The target is a 4-fold beta flower domain-containing protein from Gammaproteobacteria, possibly a single domain of it, with the sequence: MSLNFYDRAGAPIAYTDDGEHIFTISGRPVAYLYDGSVYSYQGHHLGLMADGVIRDNSGHVAFFTDGARLGVTRPMLRLMPLKGLKQLKPLKQLRQLRPLKSLNRSTWSQLSGQQFFFF

The starting binder is an antibody Fv with the sequence: VH: EVQLVQSGAEVKKPGASVKVSCKASGYTFTSSSMHWVRQAPGQGLEWIGGILLGSRYTFYRRKFQGRVTMTADTSTSTVYMELSSLRSEDTAVYYCARNTLDSGFYYDYWGQGTLVTVSS VL: DVQVTQSPSSLSASVGDRVTITCRSSQFLSLDDDWDGLSWYLHKPGKAPQLLIYEASKRESGVPDRFSGSGSGTDFTLTISSLQPEDFATYYCQQSKSRPGTFGQGTKVEIK

The two are predicted to dock like this:
């Protein structure tokens, strides 16, 4: 399953080719999907993935995929640059317990693309 | 002009709690995060945790989990850090520090510091 | 947590000297962008820390030109090109790429 993730400015930030591992456009592994949740390789629970949208732990939209239905104003998509070579994935560390799910919000996350994956 | 003004020095006994305030001015309060960093005598800087001021999401360093609570009042642009079950090793200067949320986790403005002394 | 280690722990220098402080990270601090998540702070007793350098090499507004940052990946350097009397302080590096934003142990710069 191949998906590109766009931020609130419509900029391509990350992608997944296998529906599990998330890479930045330059090929750096930053997160993985597990049971509808987004985890860092350090085991931090970063957010939720559902219906083509990644939300932060407060239920705000962090990223969207092309064709996803948003509860926020959709930005114009910027051009996808050439993807870099994938770097080696780190070993997954023990996952944080999944927090209680927050309500889906019709607002953008405060976390930038850089901060979201390293929060 | 960005300013972060903290509450005054505190003297506490072991087992008590302390609540330090940090009043922000000169910028859009809710478009930032506020972090707390402390320095014990003769030690380096130690990050405690932070709060996203738009969503009120909090995140704490593991060693403080269960003893620290961070809150905010958007109507007064004030952030609070409460540390409970105080020990003598919690004696430190406590700083609030702003992160603008537009890139990395660096702190461009700092409060003046609040000395918290924990002694019998 | 990402660890950062500073060298030296302290140094003595004269006004006008070139001073170099190094910081090594336990993890690579570069991302896709042309920036490294490493910051430098100046800290004097009784005062708040002051941001000098962010993103490894970018000088914060109001910081004198004698302060510069360099390096990438895991190895970073703060340089003071001509030490001034007001520059004696403790300097901290901080990895600012991910939480927790970890600080080095500090480098005390003393005037000879």

The site centres on target residues Q110 to F119, with T24, S26, R28, H44 and N57 also taking part. Initially, the heavy chain engages Q110, L111 and Q115, light CDR1 meets T24, S26 and R28, and both chains surround F118 and F119. Numbering is sequential along each chain; binder residues are marked heavy or light, and unmarked residues belong to the target. All structures and outcomes here are computed rather than measured.

Due to heavy S55I, the predicted interaction is undermined. This CDR2 serine hydrogen-bonds to Q110 through its backbone. The variant cannot be placed reliably on the target, so it is only an inference that a branched side chain disturbs the loop.

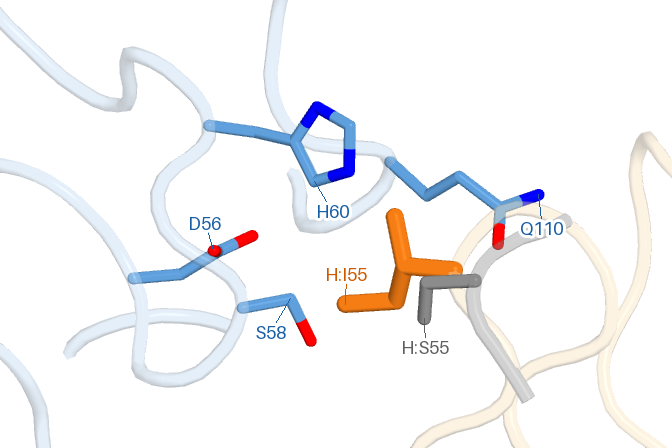
Heavy S55I overlaid on the earlier pose, with the old side chain gray, the new one orange, and target D56, S58, H60 and Q110 blue. Throughout, dashed lines are the polar contacts of just the one model drawn; some don't hold up in repeat predictions, and the text doesn't count them.

Comparing light K97L with the running best gives the variant a large advantage in predicted binding. The CDR3 lysine only grazes F118, whereas leucine packs against it, plausibly because an uncharged, hydrophobic side chain better suits the aromatic ring. Elsewhere, heavy R62 gains hydrogen bonds to the backbones of Q42 and L94, while heavy N99 and heavy S103 lose theirs to Q115. This variant becomes the running best.

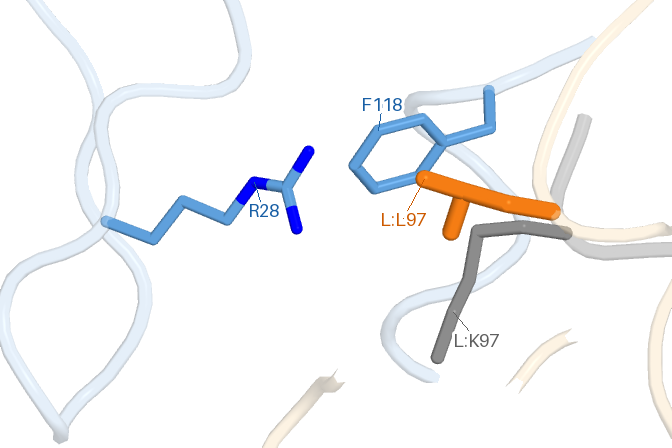
Light K97L with target R28 and F118.

Binding after heavy G54I, heavy G104R and light S98N is predicted to be greatly reduced. The residues replacing the glycines rest against Q110 and Q115, respectively, and the asparagine stays on F118, but the heavy R62 bonds and the contact of light W35 with Q115 disappear. The loops may need glycine's flexibility, although no substitution is isolated.

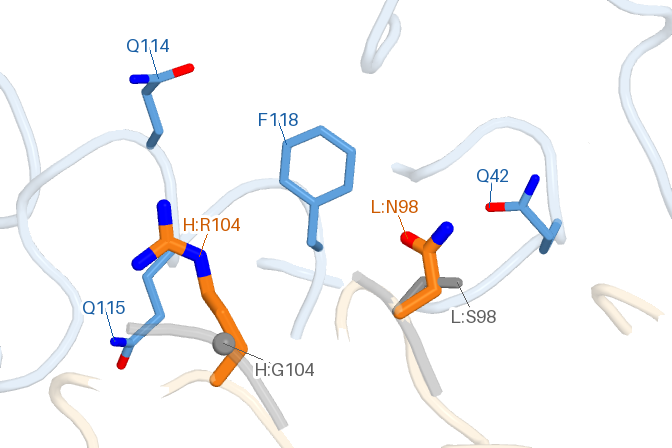
Heavy G104R and light S98N with target Q42, Q114, Q115 and F118.

When introduced into the running best, light L31F impairs modelled binding. The ring keeps leucine's contacts with Q114 and F118 and exchanges R28 for I13 and T24. Neighbouring light D32 loses its bond to the S26 backbone, and the heavy R62 bonds go too, suggesting that the ring is accommodated at a cost in this background.

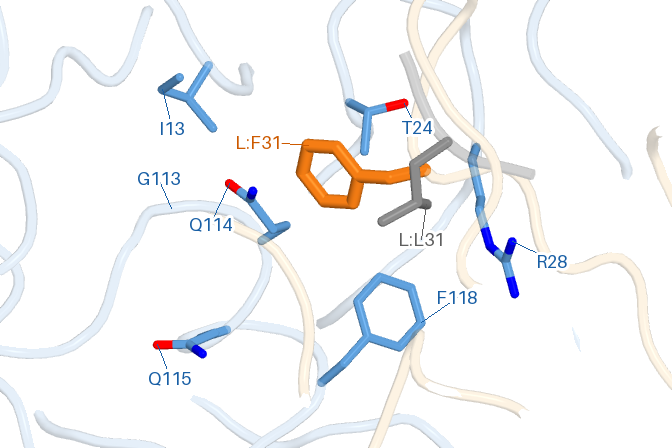
Light L31F with target I13, T24, R28, Q114 and F118.

Our model estimates that heavy G54Y, light F28S and light S98R together diminish binding. The tyrosine lies against H60 and Q110, and light S28 preserves the backbone bond to R28. The arginine bonds to Q42 but brings its positive charge near R28, a repulsion that may offset the added contacts.

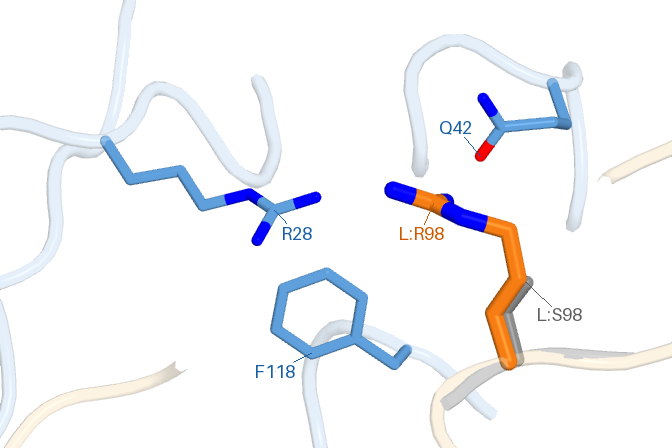
Light S98R with target R28, Q42 and F118.

What heavy G54H, heavy F59W and light S98W do to predicted binding is reduce it sharply. Beforehand, heavy F59 touches F119 and light S98 touches F118. All three residues grow, so crowding is plausible, but there is no dependable structure to confirm it.

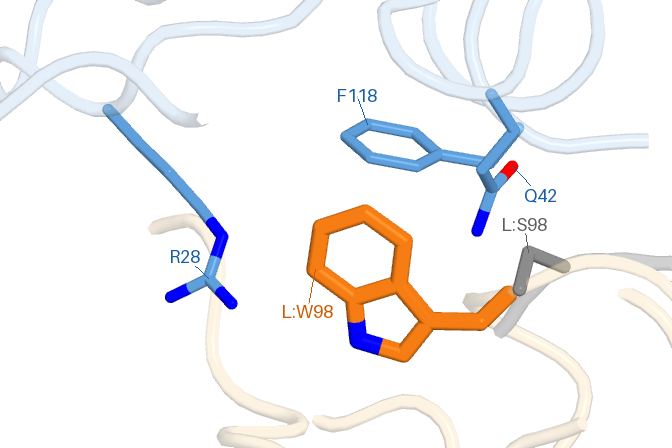
Light S98W with target R28, Q42 and F118.

Owing to light R99Y, the computed interaction is weakened. Tyrosine retains the backbone bond with F118 and the packing against F119, but gives up arginine's contacts with H44 and its bond to the F119 backbone. Either these losses or the ring's bulk could be responsible.

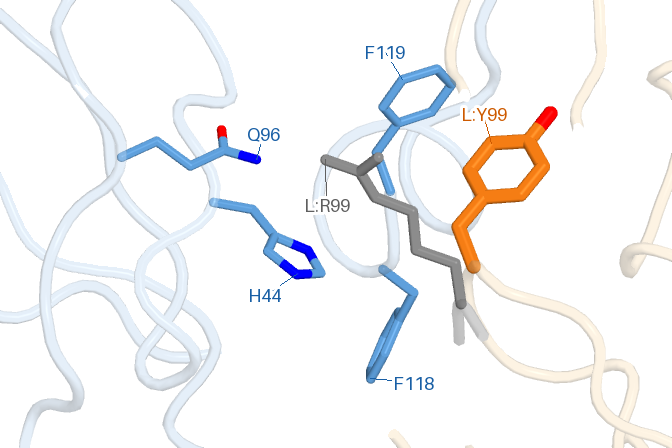
Light R99Y with target H44, Q96, F118 and F119.

Heavy G54L, light F28S and light R99V, set against the running best, give roughly a tie in predicted binding. Leucine adds packing and a backbone bond at Q110, and serine keeps the bond to R28. Valine sheds the same contacts as the preceding tyrosine, so those contacts seem dispensable or are compensated here. The substitutions are not carried forward.

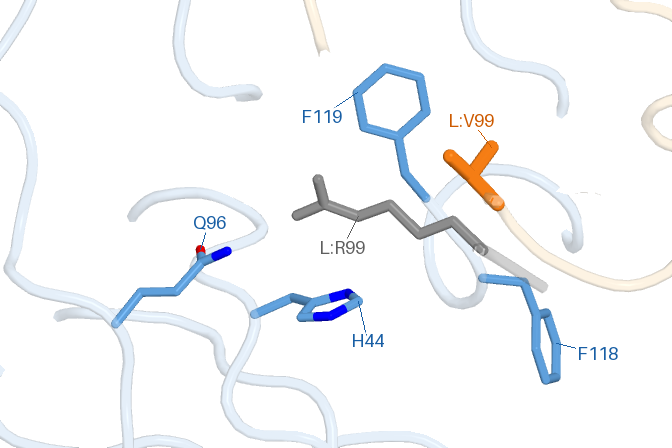
Light R99V with target H44, Q96, F118 and F119.

After heavy F105I, light L31I and light R99E, binding is expected to fall steeply. All three original residues contact F118, and heavy F105 and light R99 also meet F119. The variant's placement is uncertain, but removing a ring and reversing a charge may disrupt the enclosure of these phenylalanines.

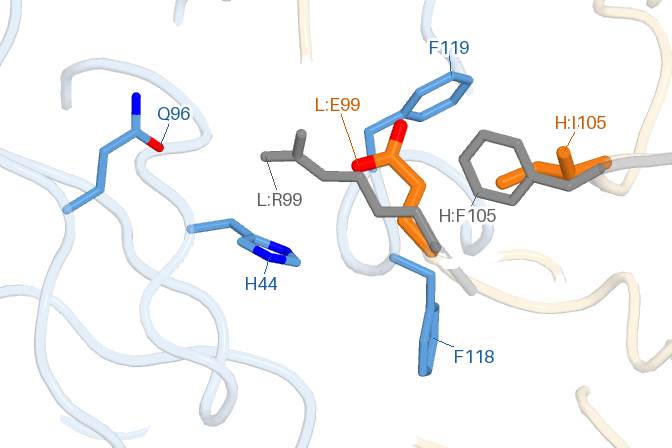
Light R99E and heavy F105I overlaid on the earlier pose, with target H44, Q96, F118 and F119.

Introduced together, heavy S55T, light S98I and light R99T severely impair predicted binding. Heavy T55 touches S58 without the hydrogen bond that serine makes in the running best. Light I98 reaches Q42 as well as F118, and light T99 keeps arginine's hydrogen bonds, yet light CDR1 loses contacts with S26 and R28. The result is consistent with a preference for small side chains at heavy 55 and light 98.

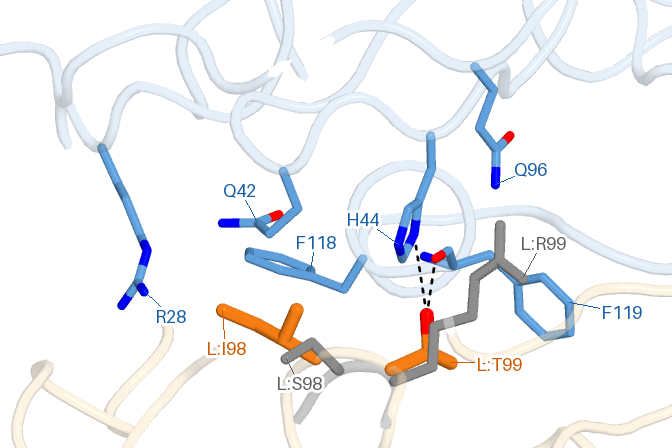
Light R99T and light S98I with target Q42, H44, F118 and F119.

The model estimates that heavy L101G, light F28S and light S98P lower binding. Glycine gives up leucine's packing against Q110, proline only brushes F118 where serine sat against it, and light S28 again bonds to R28. Looser packing at either of the first two sites could explain the decline.

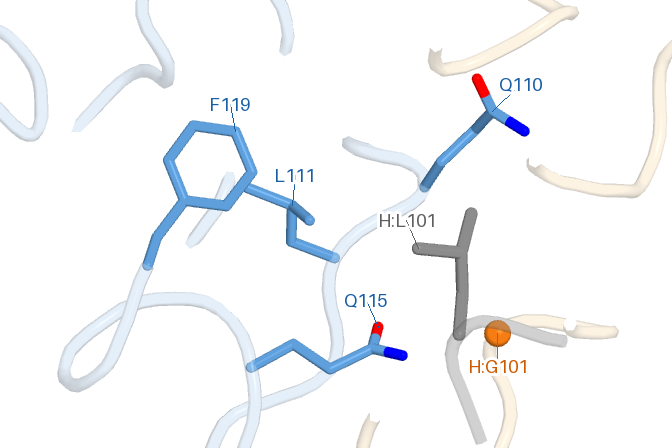
Heavy L101G with target Q110, L111, Q115 and F119.

The predicted effect of heavy L101S, light D32T and light L97W is a large reduction in binding. The serine trades packing at Q110 for a backbone bond to Q115, while threonine loses aspartate's hydrogen bonds to I25, S26 and Q114. Tryptophan lies against T24, R28 and V30 instead of F118, and the binder shifts, suggesting that it is too large for leucine's place, though its share of the loss is unknown.

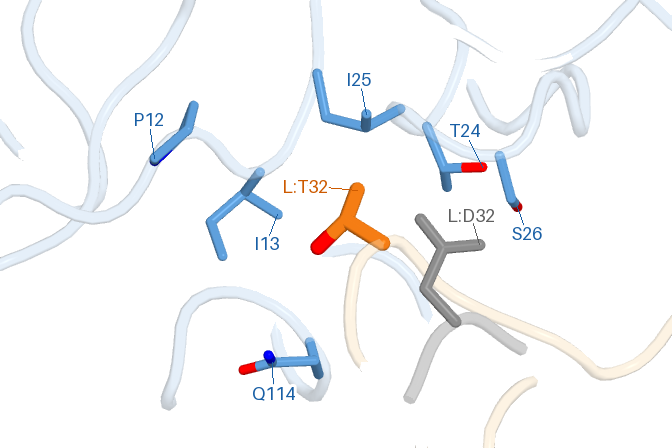
Light D32T with target T24, I25, S26 and Q114.

Due to heavy L101G, heavy S103D and light L31F, the modelled interaction is reinforced, and all three are carried forward. Where serine hardly reached Q115, heavy D103 hydrogen-bonds to S112 and packs against Q114. Light F31 contacts I13, T24, Q114, F117 and F118, while heavy G101 again gives up packing at Q110. Both the glycine and the phenylalanine appeared in poorer variants, so the aspartate's polar contact may make the difference, or the three may cooperate; no variant tests aspartate alone.

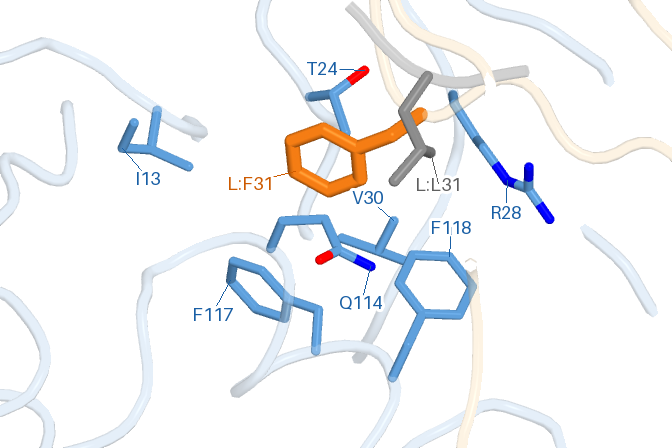
Light L31F with target I13, T24, Q114, F117 and F118.

Between heavy L52H and the running best, predicted binding strongly favors the running best. Leucine bridges L111 and F119, both hydrophobic. The more polar histidine probably suits that patch poorly, although the variant yields no trustworthy arrangement to inspect.

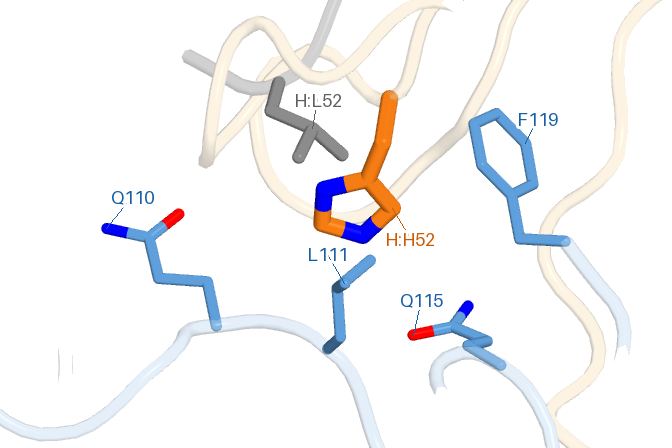
Heavy L52H with target Q110, L111, Q115 and F119.

Binding after heavy S33I, light S98A and light R99V is predicted to improve, making this the running best. Isoleucine skims Q110, L111 and Q115, where serine had no stable contact. Alanine and valine preserve their predecessors' contacts with F118 and F119, the arginine having already lost H44 in this background. Heavy L53 gains a backbone bond to Q110, and heavy Y57 regains N57. A less polar surface may help, but the contacts single out no substitution.

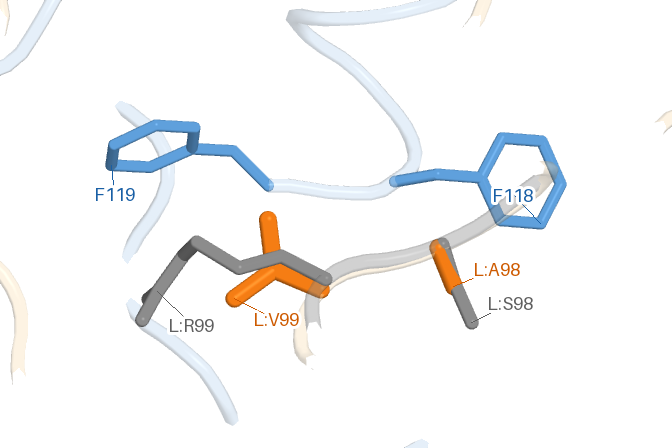
Light R99V and light S98A with target F118 and F119.

When introduced into this binder, heavy Y57I has essentially no effect on predicted binding. Isoleucine loses N57 but still meets F119, suggesting that this contact does not require an aromatic ring. The running best keeps its tyrosine.

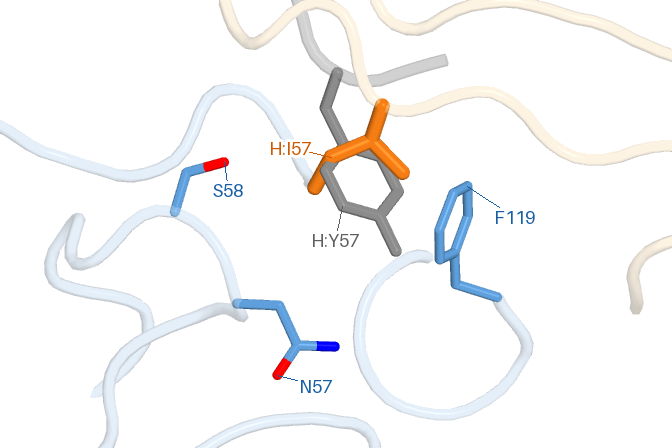
Heavy Y57I with target N57, S58 and F119.

Our model estimates that heavy I33R, heavy D103T and light D32R greatly diminish binding. Heavy R33 bonds to the Q110 backbone and light R32 to the P12 backbone, each replacing marginal contacts, while threonine loses the S112 bond and most contact with Q114. That loss, or the marked shift toward positive charge, may outweigh the new bonds.

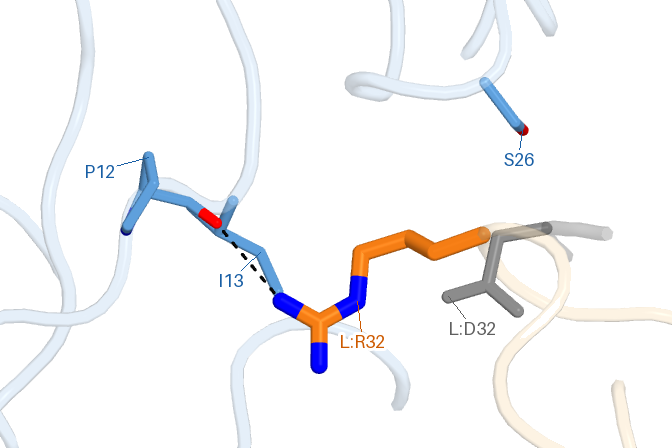
Light D32R with target P12, I13 and S26.

The best design overall carries heavy S33I, L101G and S103D with light L31F, K97L, S98A and R99V. Its interface is confidently modelled, and it is predicted to bind far better than the start. Its sequence is: VH: EVQLVQSGAEVKKPGASVKVSCKASGYTFTSSIMHWVRQAPGQGLEWIGGILLGSRYTFYRRKFQGRVTMTADTSTSTVYMELSSLRSEDTAVYYCARNTGDDGFYYDYWGQGTLVTVSS VL: DVQVTQSPSSLSASVGDRVTITCRSSQFLSFDDDWDGLSWYLHKPGKAPQLLIYEASKRESGVPDRFSGSGSGTDFTLTISSLQPEDFATYYCQQSLAVPGTFGQGTKVEIK

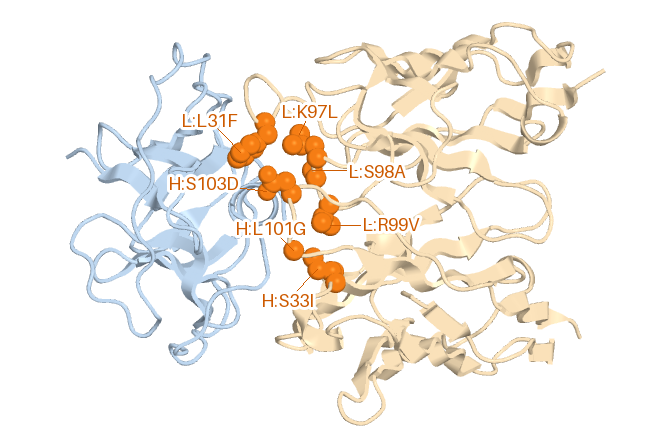
The final complex, with the target pale blue, the binder pale orange and the side chains that differ from the start as orange spheres.

Above all, the predictions favor a hydrophobic enclosure for F118 and F119. The clearest evidence, from single substitutions, supports leucine at light 97 against F118 and leucine at heavy 52 against L111 and F119. Heavy F59 and heavy F105 add aromatic contacts, and heavy 57 accepts tyrosine or isoleucine. Light 98 fares best as serine or alanine, while light 99 holds F118 through its backbone and accommodates arginine or valine.

Around this core, the favored design makes backbone hydrogen bonds to R28, Q110, Q114 and Q115 and keeps serine at heavy 55 and glycine at heavy 104. Aspartate at heavy 103, facing S112, is supported only in combination with glycine at heavy 101 and phenylalanine at light 31. The predictions discourage polar replacements for the core leucines, branching at heavy 55 and tyrosine at light 99. Less directly, they argue against bulk at light 98, tryptophan at light 97 and added positive charge near R28, even when such side chains make new contacts.